# Fitting a nanobody to a four helix bundle

The target is a four helix bundle protein from Acidobacteriota, with this sequence: MAAPELLERTHVFALAVLRFCRRLPHSPEAREAAAQLRRAANSVRSNYRAARRGRSRAEFQAKLGIVFEEADECAGWLEYLRDGNIRHDPALVEEARALARIFAKAVKTTRANTIRLRNLPSS

The binder is a nanobody, numbered sequentially along its chain, and it starts as: QVQLQESGGGLVQAGGSLRLSCAASGRLSRIYTVGWFRQAPGKEREFVAAVGVYTGNTYNADSVKGRFTISRDNAKNTVSLQMNSLKPEDTAVYYCAAALVLTIDDENYPYWGQGTQVTVSS

Backbone model:
């Protein structure tokens, strides 16, 4: 997935989560879950954007780690709302999981590149 | 931009079948979901079926499970909806739509076809 396409995809994902949350019932438990889900989804968007602006490999790697964790949290909240019989969007759950997998791989790739660079002969 | 064109609507007797097609053109690399929605007179638009363009995973509304099958042909940029065992309550305008993320929520679909009428007589 090209980086400009991921900027768009994470942005559109955050909007999809916002719209999903707007359709939740107004009960206290649903409102609490919605707040956490919106925060996590917007964090996916904002931290990926920040990763693209990162000035170093270490900053990039750290931001990608955050993006992964927040995408995984989105999946968790969506599953919680499904299993609690509050609201279910199976495609949005899959999208959160897909983003989490993408960023997990990106974190692994970045970490492996860093280790290789550290292990190169000093000449 | 994305352009969507539906075809295959019409009048059919209850128990019959129809196959709807949706031809997509334009900048398709950004499209992650193609779906079918329907709207009967006086009712809100509802989700029918969707397919993930890259995954091939399908999603069906409970009301059509076992009766409707969504499929795609990426080489031709078409998505089809095979509608079997049709009932009078399936009567609606059917819309093809495309989204930039995996979703079944009509609010997340920026691109829509013109719609095709399906009428199921008793």
């Amino acid at each position: 997935m090209a980086a400009p396409e991921l900027l768009e995809r994470t942005h559109v994902f955050a909007l999809a989560v916002l719209r999903f949350c707007r359709r939740l019932p107004h009960s206290p438990e649903a409102r609490e879950a919605a707040a956490q889900l919106r925060r996590a989804a917007n964090s996916v968007r904002s931290n990926y954007r920040a990763a693209r602006r990162g000035r170093s490999r270490a900053e990039f790697q750290a931001k990608l780690g955050i993006v992964f964790e927040e995408a995984d949290e989105c999946a968790g909240w969506l599953e919680y709302l499904r299993d609690g019989n509050i609201r279910h969007d199976p495609a949005l759950v899959e999208e959160a999981r897909a983003l989490a997998r993408i960023f997990a791989k990106a974190v692994k790739t970045t970490r492996a590149n860093t280790i290789r660079l550290r292990n190169l002969p000093s000449s | 931009q994305v352009q969507l064109q539906e075809s295959g609507g019409g009048l059919v007797q209850a128990g019959g079948s129809l196959r709807l097609s949706c031809a997509a053109s334009g900048r398709l690399s950004r499209i992650y979901t193609v779906g079918w929605f329907r709207q009967a007179p006086g009712k809100e638009r509802e989700f029918v079926a969707a397919v993930g363009v890259y995954t091939g995973n399908t999603y069906n509304a409970d009301s059509v499970k076992g009766r409707f099958t969504i499929s795609r042909d990426n080489a031709k940029n078409t998505v089809s909806l095979q509608m079997n065992s049709l009932k009078p309550e399936d009567t609606a305008v059917y819309y093809c739509a495309a989204a930039l993320v995996l979703t079944i929520d009509d609010e997340n679909y920026p691109y829509w076809g013109q719609g095709t009428q399906v009428t199921v007589s008793s």

The site spans two stretches of the target. One is helical and presents Glu8, Arg9, Val12, Phe13, Ala16, Arg19 and Arg23, a nonpolar middle with charges at either end. The other runs from a loop bearing Arg87 and Asp89 into a helix with Pro90, Ala91, Leu92, Glu94 and Glu95.

All structures and binding outcomes here come from computation, not measurement. Each step makes a mutation in the best design so far, within the nanobody's binding loops, CDR1, CDR2 and CDR3.

## Around Ala91 and Glu8 of the target

What happens when Leu102Asn puts a polar amide in place of a hydrophobic side chain in CDR3? Predicted binding is improved, and the mutation is kept. The leucine rests against the target's Ala91, Glu94 and Glu95. Asparagine gives up Glu94 but hydrogen bonds to the backbone of Ala91, while its own backbone bonds with that of Leu92. Backbone groups near the start of a helix often lack partners, which may be why an amide suits this spot.

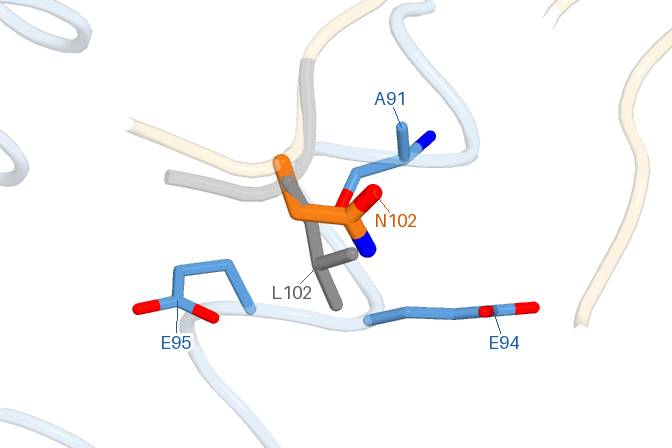
Leu102Asn beside target Ala91, Glu94 and Glu95, with the old side chain gray, the new one orange and target residues blue. Here and below, any dashes link polar atoms that lie close in one sampled model; some don't hold up in repeat predictions, and the text doesn't count them.

How does CDR2 respond to Tyr59Met? Predicted binding is sharply reduced, so tyrosine stays. Its ring lies against the target's Pro90, Ala91 and Glu94, and it hydrogen bonds to Glu94. The methionine variant cannot be placed on the target with confidence, leaving no new contacts to inspect. The loss of a rigid ring, a hydroxyl or both is a plausible cause.

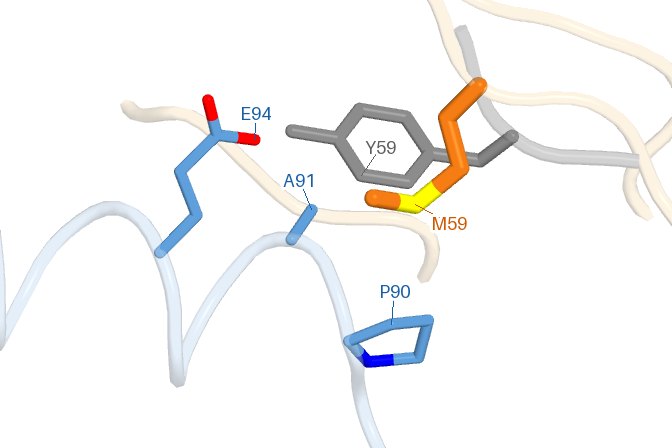
Tyr59Met with target Pro90, Ala91 and Glu94.

In CDR1, what comes of trading one positive side chain for another with Arg30Lys? Predicted binding is essentially unchanged, and arginine remains. Either residue touches the target's Glu8 and forms a salt bridge with it, which suggests that the shape of the charged group matters little here.

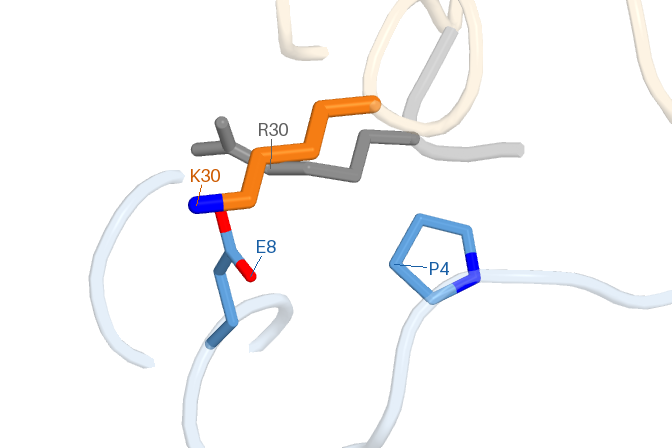
Arg30Lys near target Pro4 and Glu8.

Back in CDR2, what does Tyr59Lys do, bringing a positive charge near the target's Glu94? It greatly reduces predicted binding and is dropped. A salt bridge is conceivable, but no reliable bound arrangement emerges. Like methionine, lysine is flexible and has no ring to lay over the target's Pro90 and Ala91, so both results point to a need for tyrosine's shape and chemistry.

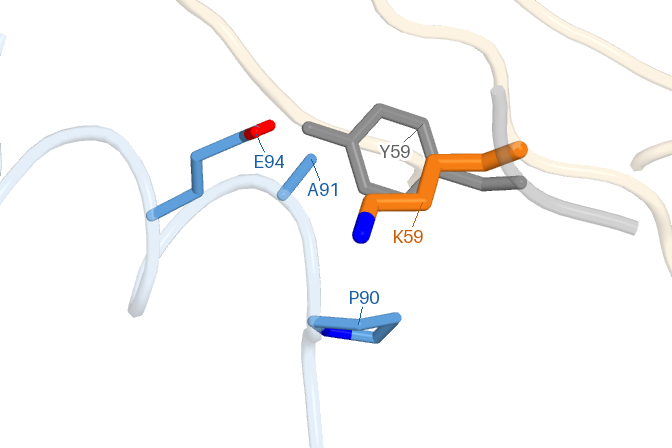
Tyr59Lys with target Pro90, Ala91 and Glu94.

## The helical face at Arg9 and Val12

What does a larger side chain bring to CDR3 in Leu100Trp? Predicted binding stays about the same, and leucine is retained. In the best design so far, it only grazes the target's Glu8 and Val12. Tryptophan settles more fully against Val12, but that extra contact apparently counts for little.

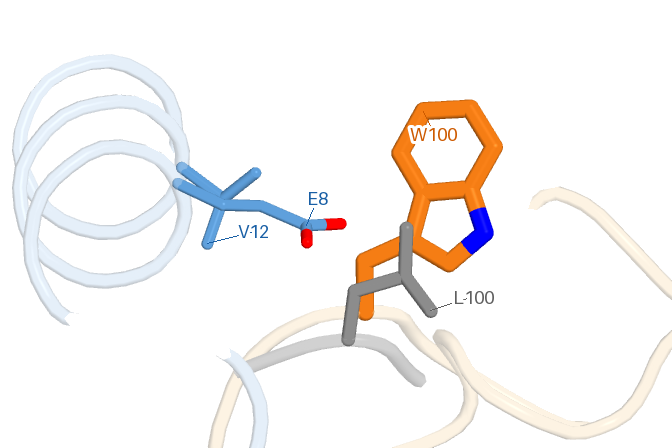
Leu100Trp beside target Glu8 and Val12.

And Tyr32Arg, which exchanges an aromatic residue in CDR1 for a charged one? This step improves predicted binding and is carried forward. Tyrosine contacts the target's Pro4 and Arg9, with a hydrogen bond to Arg9. The new arginine still lies against Arg9 but loses that bond and brings like charges together, normally a cost. These contacts do not explain the gain.

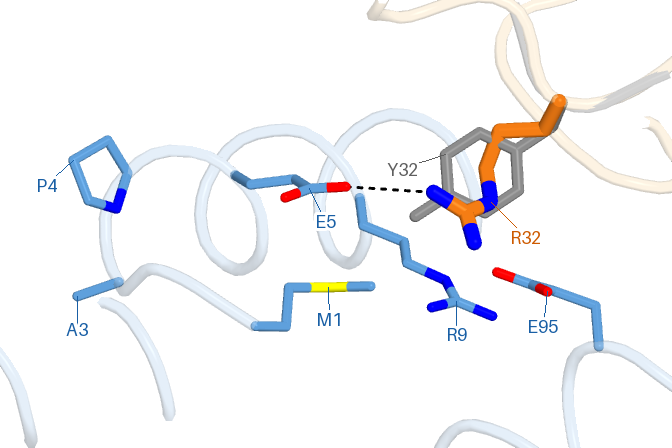
Tyr32Arg among target residues including Pro4, Glu5, Arg9 and Glu95.

## From Asp89 to Glu94

The binder's Ile104 sits by the target's acidic Asp89, so what follows from Ile104Arg? Predicted binding is much reduced, and the mutation is discarded. Both residues lie against Asp89 and Pro90 and use their backbone to hydrogen bond with Asp89, yet arginine makes no salt bridge. Elsewhere, binder Asn57 gains contact with target Glu94, while binder Glu107 stops resting on target Arg23. Such modest shifts hardly explain the drop, though a long, charged chain may fit poorly beside the proline ring.

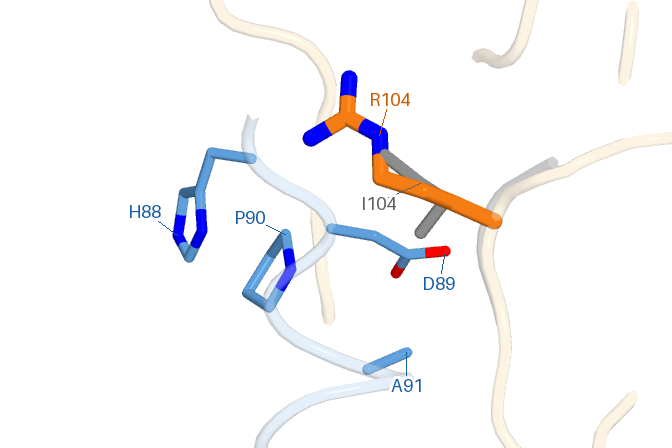
Ile104Arg with target His88, Asp89, Pro90 and Ala91.

What about a small, neutral amide there, Ile104Asn? Predicted binding is reduced, though less severely, and isoleucine stays. Asparagine preserves the backbone bond to the target's Asp89 and adds a hydrogen bond to the backbone of Ala91, while binder Asn108 gains contact with target Arg19. However, the close fit against Asp89 and Pro90 disappears. Taken together, the replacements suggest that this position prefers a nonpolar side chain.

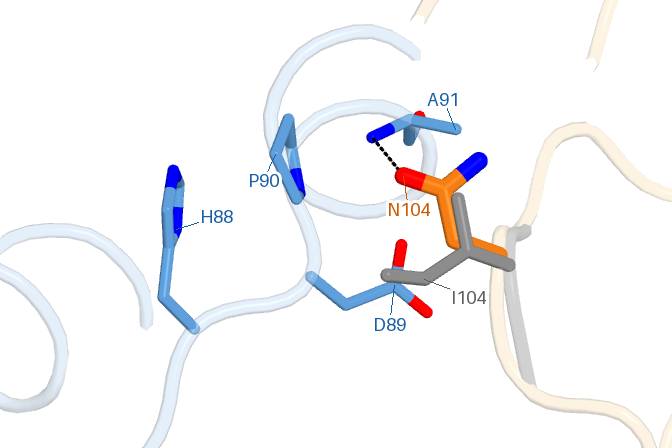
Ile104Asn with target His88, Asp89, Pro90 and Ala91.

How does an added positive charge fare in CDR2, with Asn57Lys? It leaves predicted binding about where it was and is not adopted. Asparagine has no lasting contact with the target at this stage, whereas lysine forms a salt bridge with Glu94. The cost of shedding water and restraining a flexible chain may cancel the attraction.

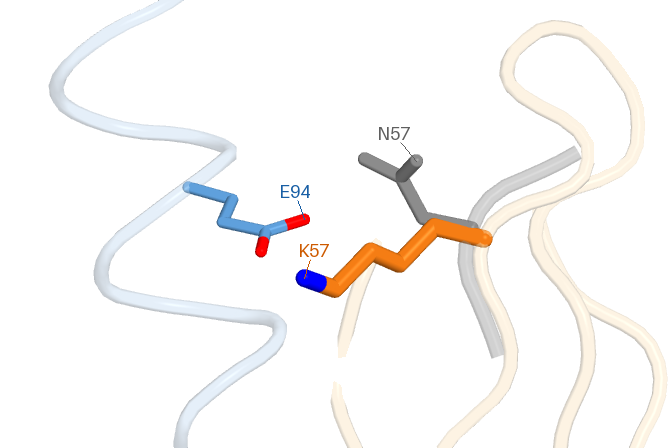
Asn57Lys beside target Glu94.

## The helical face from Val12 to Arg23

What if Asp105Thr removes a negative charge from CDR3? Predicted binding is effectively unchanged, so aspartate remains. Its salt bridges to the target's Arg23 and Arg87 give way to hydrogen bonds from threonine's side chain and backbone to Asp89. Nearby, binder Val101 gains contact with target Glu95, binder Glu107 meets target Arg19, and binder Asn108 moves its hydrogen bond from Arg19 to the backbone of Ala16. Gains and losses seem to balance.

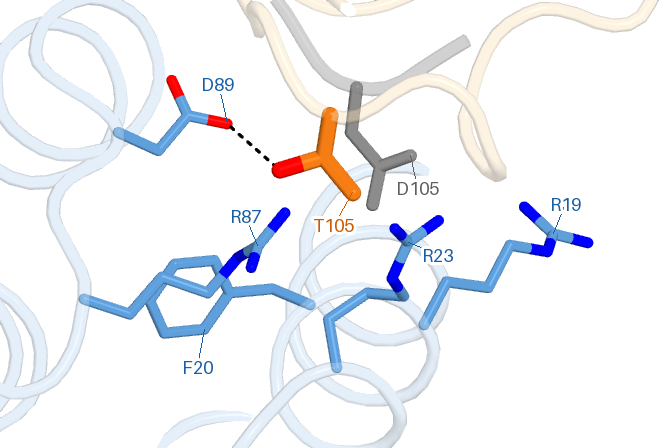
Asp105Thr among target Arg19, Phe20, Arg23, Arg87 and Asp89.

Does the length of a neighbouring acid matter, as in Glu107Asp? Predicted binding shows no real change, and glutamate stays. The shorter side chain leans on the target's Arg19 instead of Arg23, and binder Asn108 also settles against Arg19. The salt bridge to Arg23 survives, probably making the acids interchangeable.

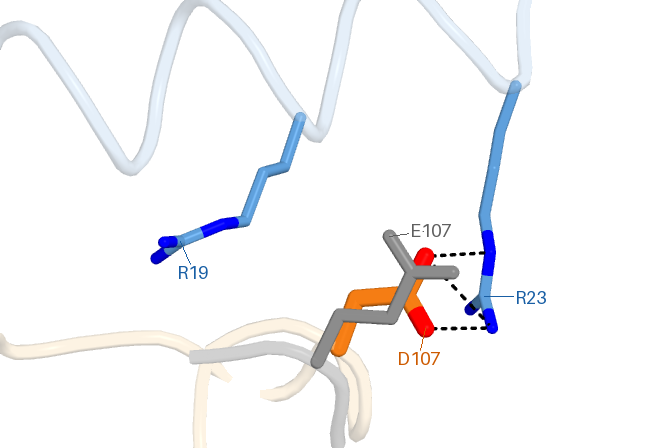
Glu107Asp with target Arg19 and Arg23.

What does a phenyl ring contribute in Leu100Phe? Predicted binding is again about the same, and leucine is kept. Where leucine brushes the target's Glu8 and Val12, phenylalanine only skims Val12. Along with the tryptophan result, this suggests a position at the margin of the interface.

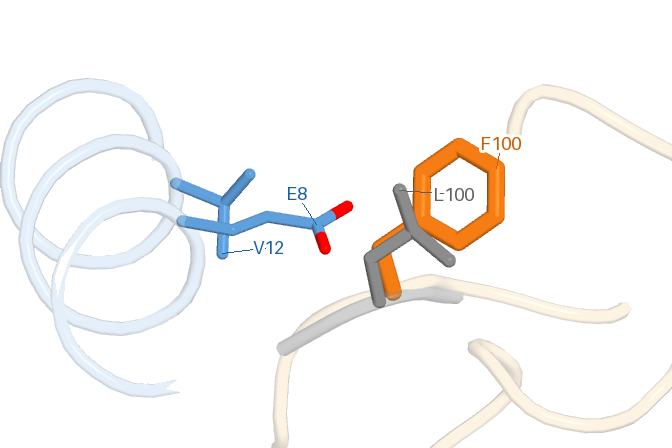
Leu100Phe beside target Glu8 and Val12.

## CDR2 and the middle of the site

What happens when Gly52Asn adds a side chain in CDR2? Predicted binding is improved, and Asn52 joins the best design so far. Neither residue makes steady contact with the target, so the interface offers no direct explanation. Glycine is unusually flexible, and replacing it might steady the loop, but that is conjecture.

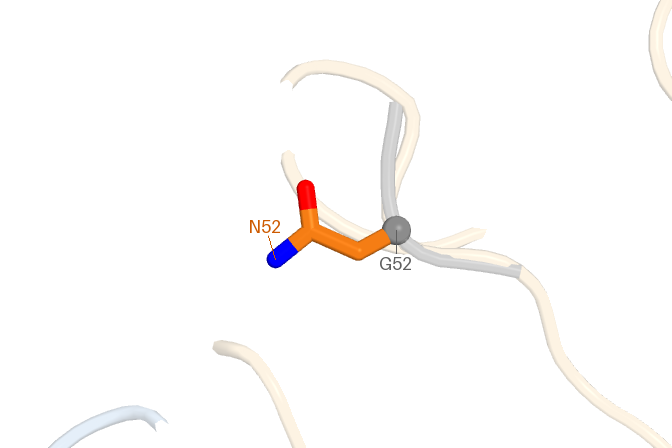
Gly52Asn, with no target residue close enough to be drawn.

With Arg32 and Asn52 now in the binder, how does Asn102Leu, restoring the original CDR3 residue, turn out? Predicted binding is strongly reduced, so asparagine stays. Leucine regains contact with the target's Glu94 but forfeits the hydrogen bonds to the backbone of Ala91 and Leu92.

The loop's other contacts shift too. Binder Val101 leaves target Ala16 for Phe13 and Glu95, binder Thr103 loses its bond to Asp89, binder Ile104 comes off Pro90, and the backbone of binder Glu107 gains a bond to Arg19. Asn102 thus appears to help seat its neighbours as well as itself.

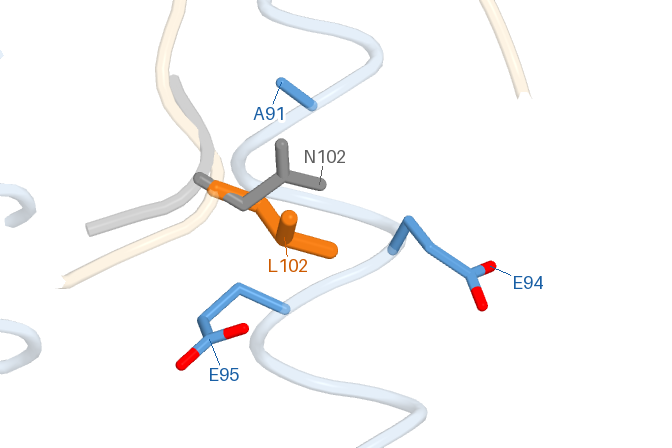
Asn102Leu with target Ala91, Glu94 and Glu95.

Next door in CDR3, what is the effect of Val101Arg? Predicted binding is reduced by a wide margin, and valine is retained. Valine nestles against the target's Val12 and Ala16, whereas the arginine variant yields no trustworthy model of the complex. This nonpolar patch probably cannot accommodate the added bulk, the charge or both.

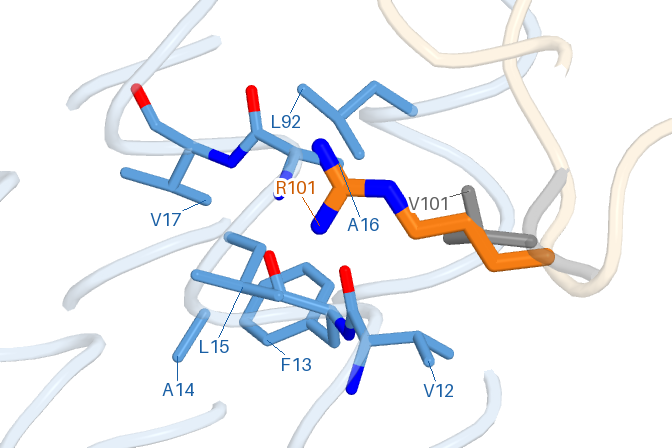
Val101Arg laid onto the earlier design's pose, among target residues including Val12, Phe13, Ala16 and Leu92.

## The whole interface

The best design overall carries Tyr32Arg, Gly52Asn and Leu102Asn: QVQLQESGGGLVQAGGSLRLSCAASGRLSRIRTVGWFRQAPGKEREFVAAVNVYTGNTYNADSVKGRFTISRDNAKNTVSLQMNSLKPEDTAVYYCAAALVNTIDDENYPYWGQGTQVTVSS

Its predicted binding is greatly improved over the start, and its interface is modelled with confidence.

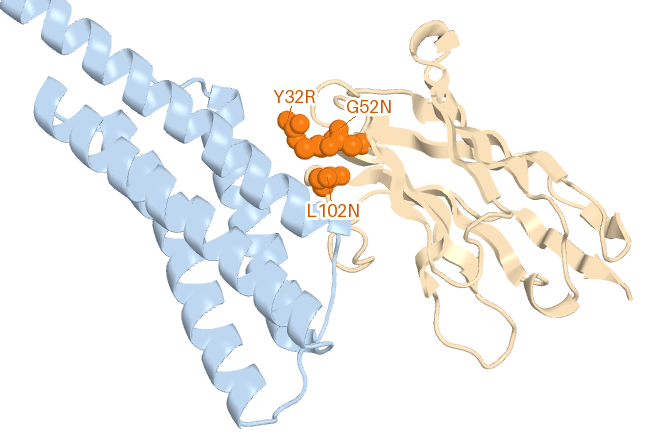
The final complex, with the target pale blue, the binder pale orange and side chains that differ from the start as orange spheres.

So what does this target want from a binder? At the centre, the predictions favor a compact nonpolar Val101 against target Val12 and Ala16, an amide at Asn102 to engage the target backbone around Ala91, and a hydrophobic Ile104 beside target Pro90. They also favor the aromatic Tyr59 over target Pro90 and Ala91.

Around that centre, the modelled binder offers a positive residue at position 30 to target Glu8 and acids at positions 105 to 107 to target Arg23, while Thr103 and Asn108 hydrogen bond to target Asp89 and Arg19, respectively. Binder positions 30, 57, 100, 105 and 107 tolerate the replacements tried. Arg32 and Asn52 are favored, for reasons their contacts do not reveal.

The predictions argue against methionine or lysine at binder position 59, arginine at 101, leucine at 102, and arginine or asparagine at 104. Above all, they favor preserving the close central fit and its backbone hydrogen bonds over introducing a charge simply because an opposite one lies nearby.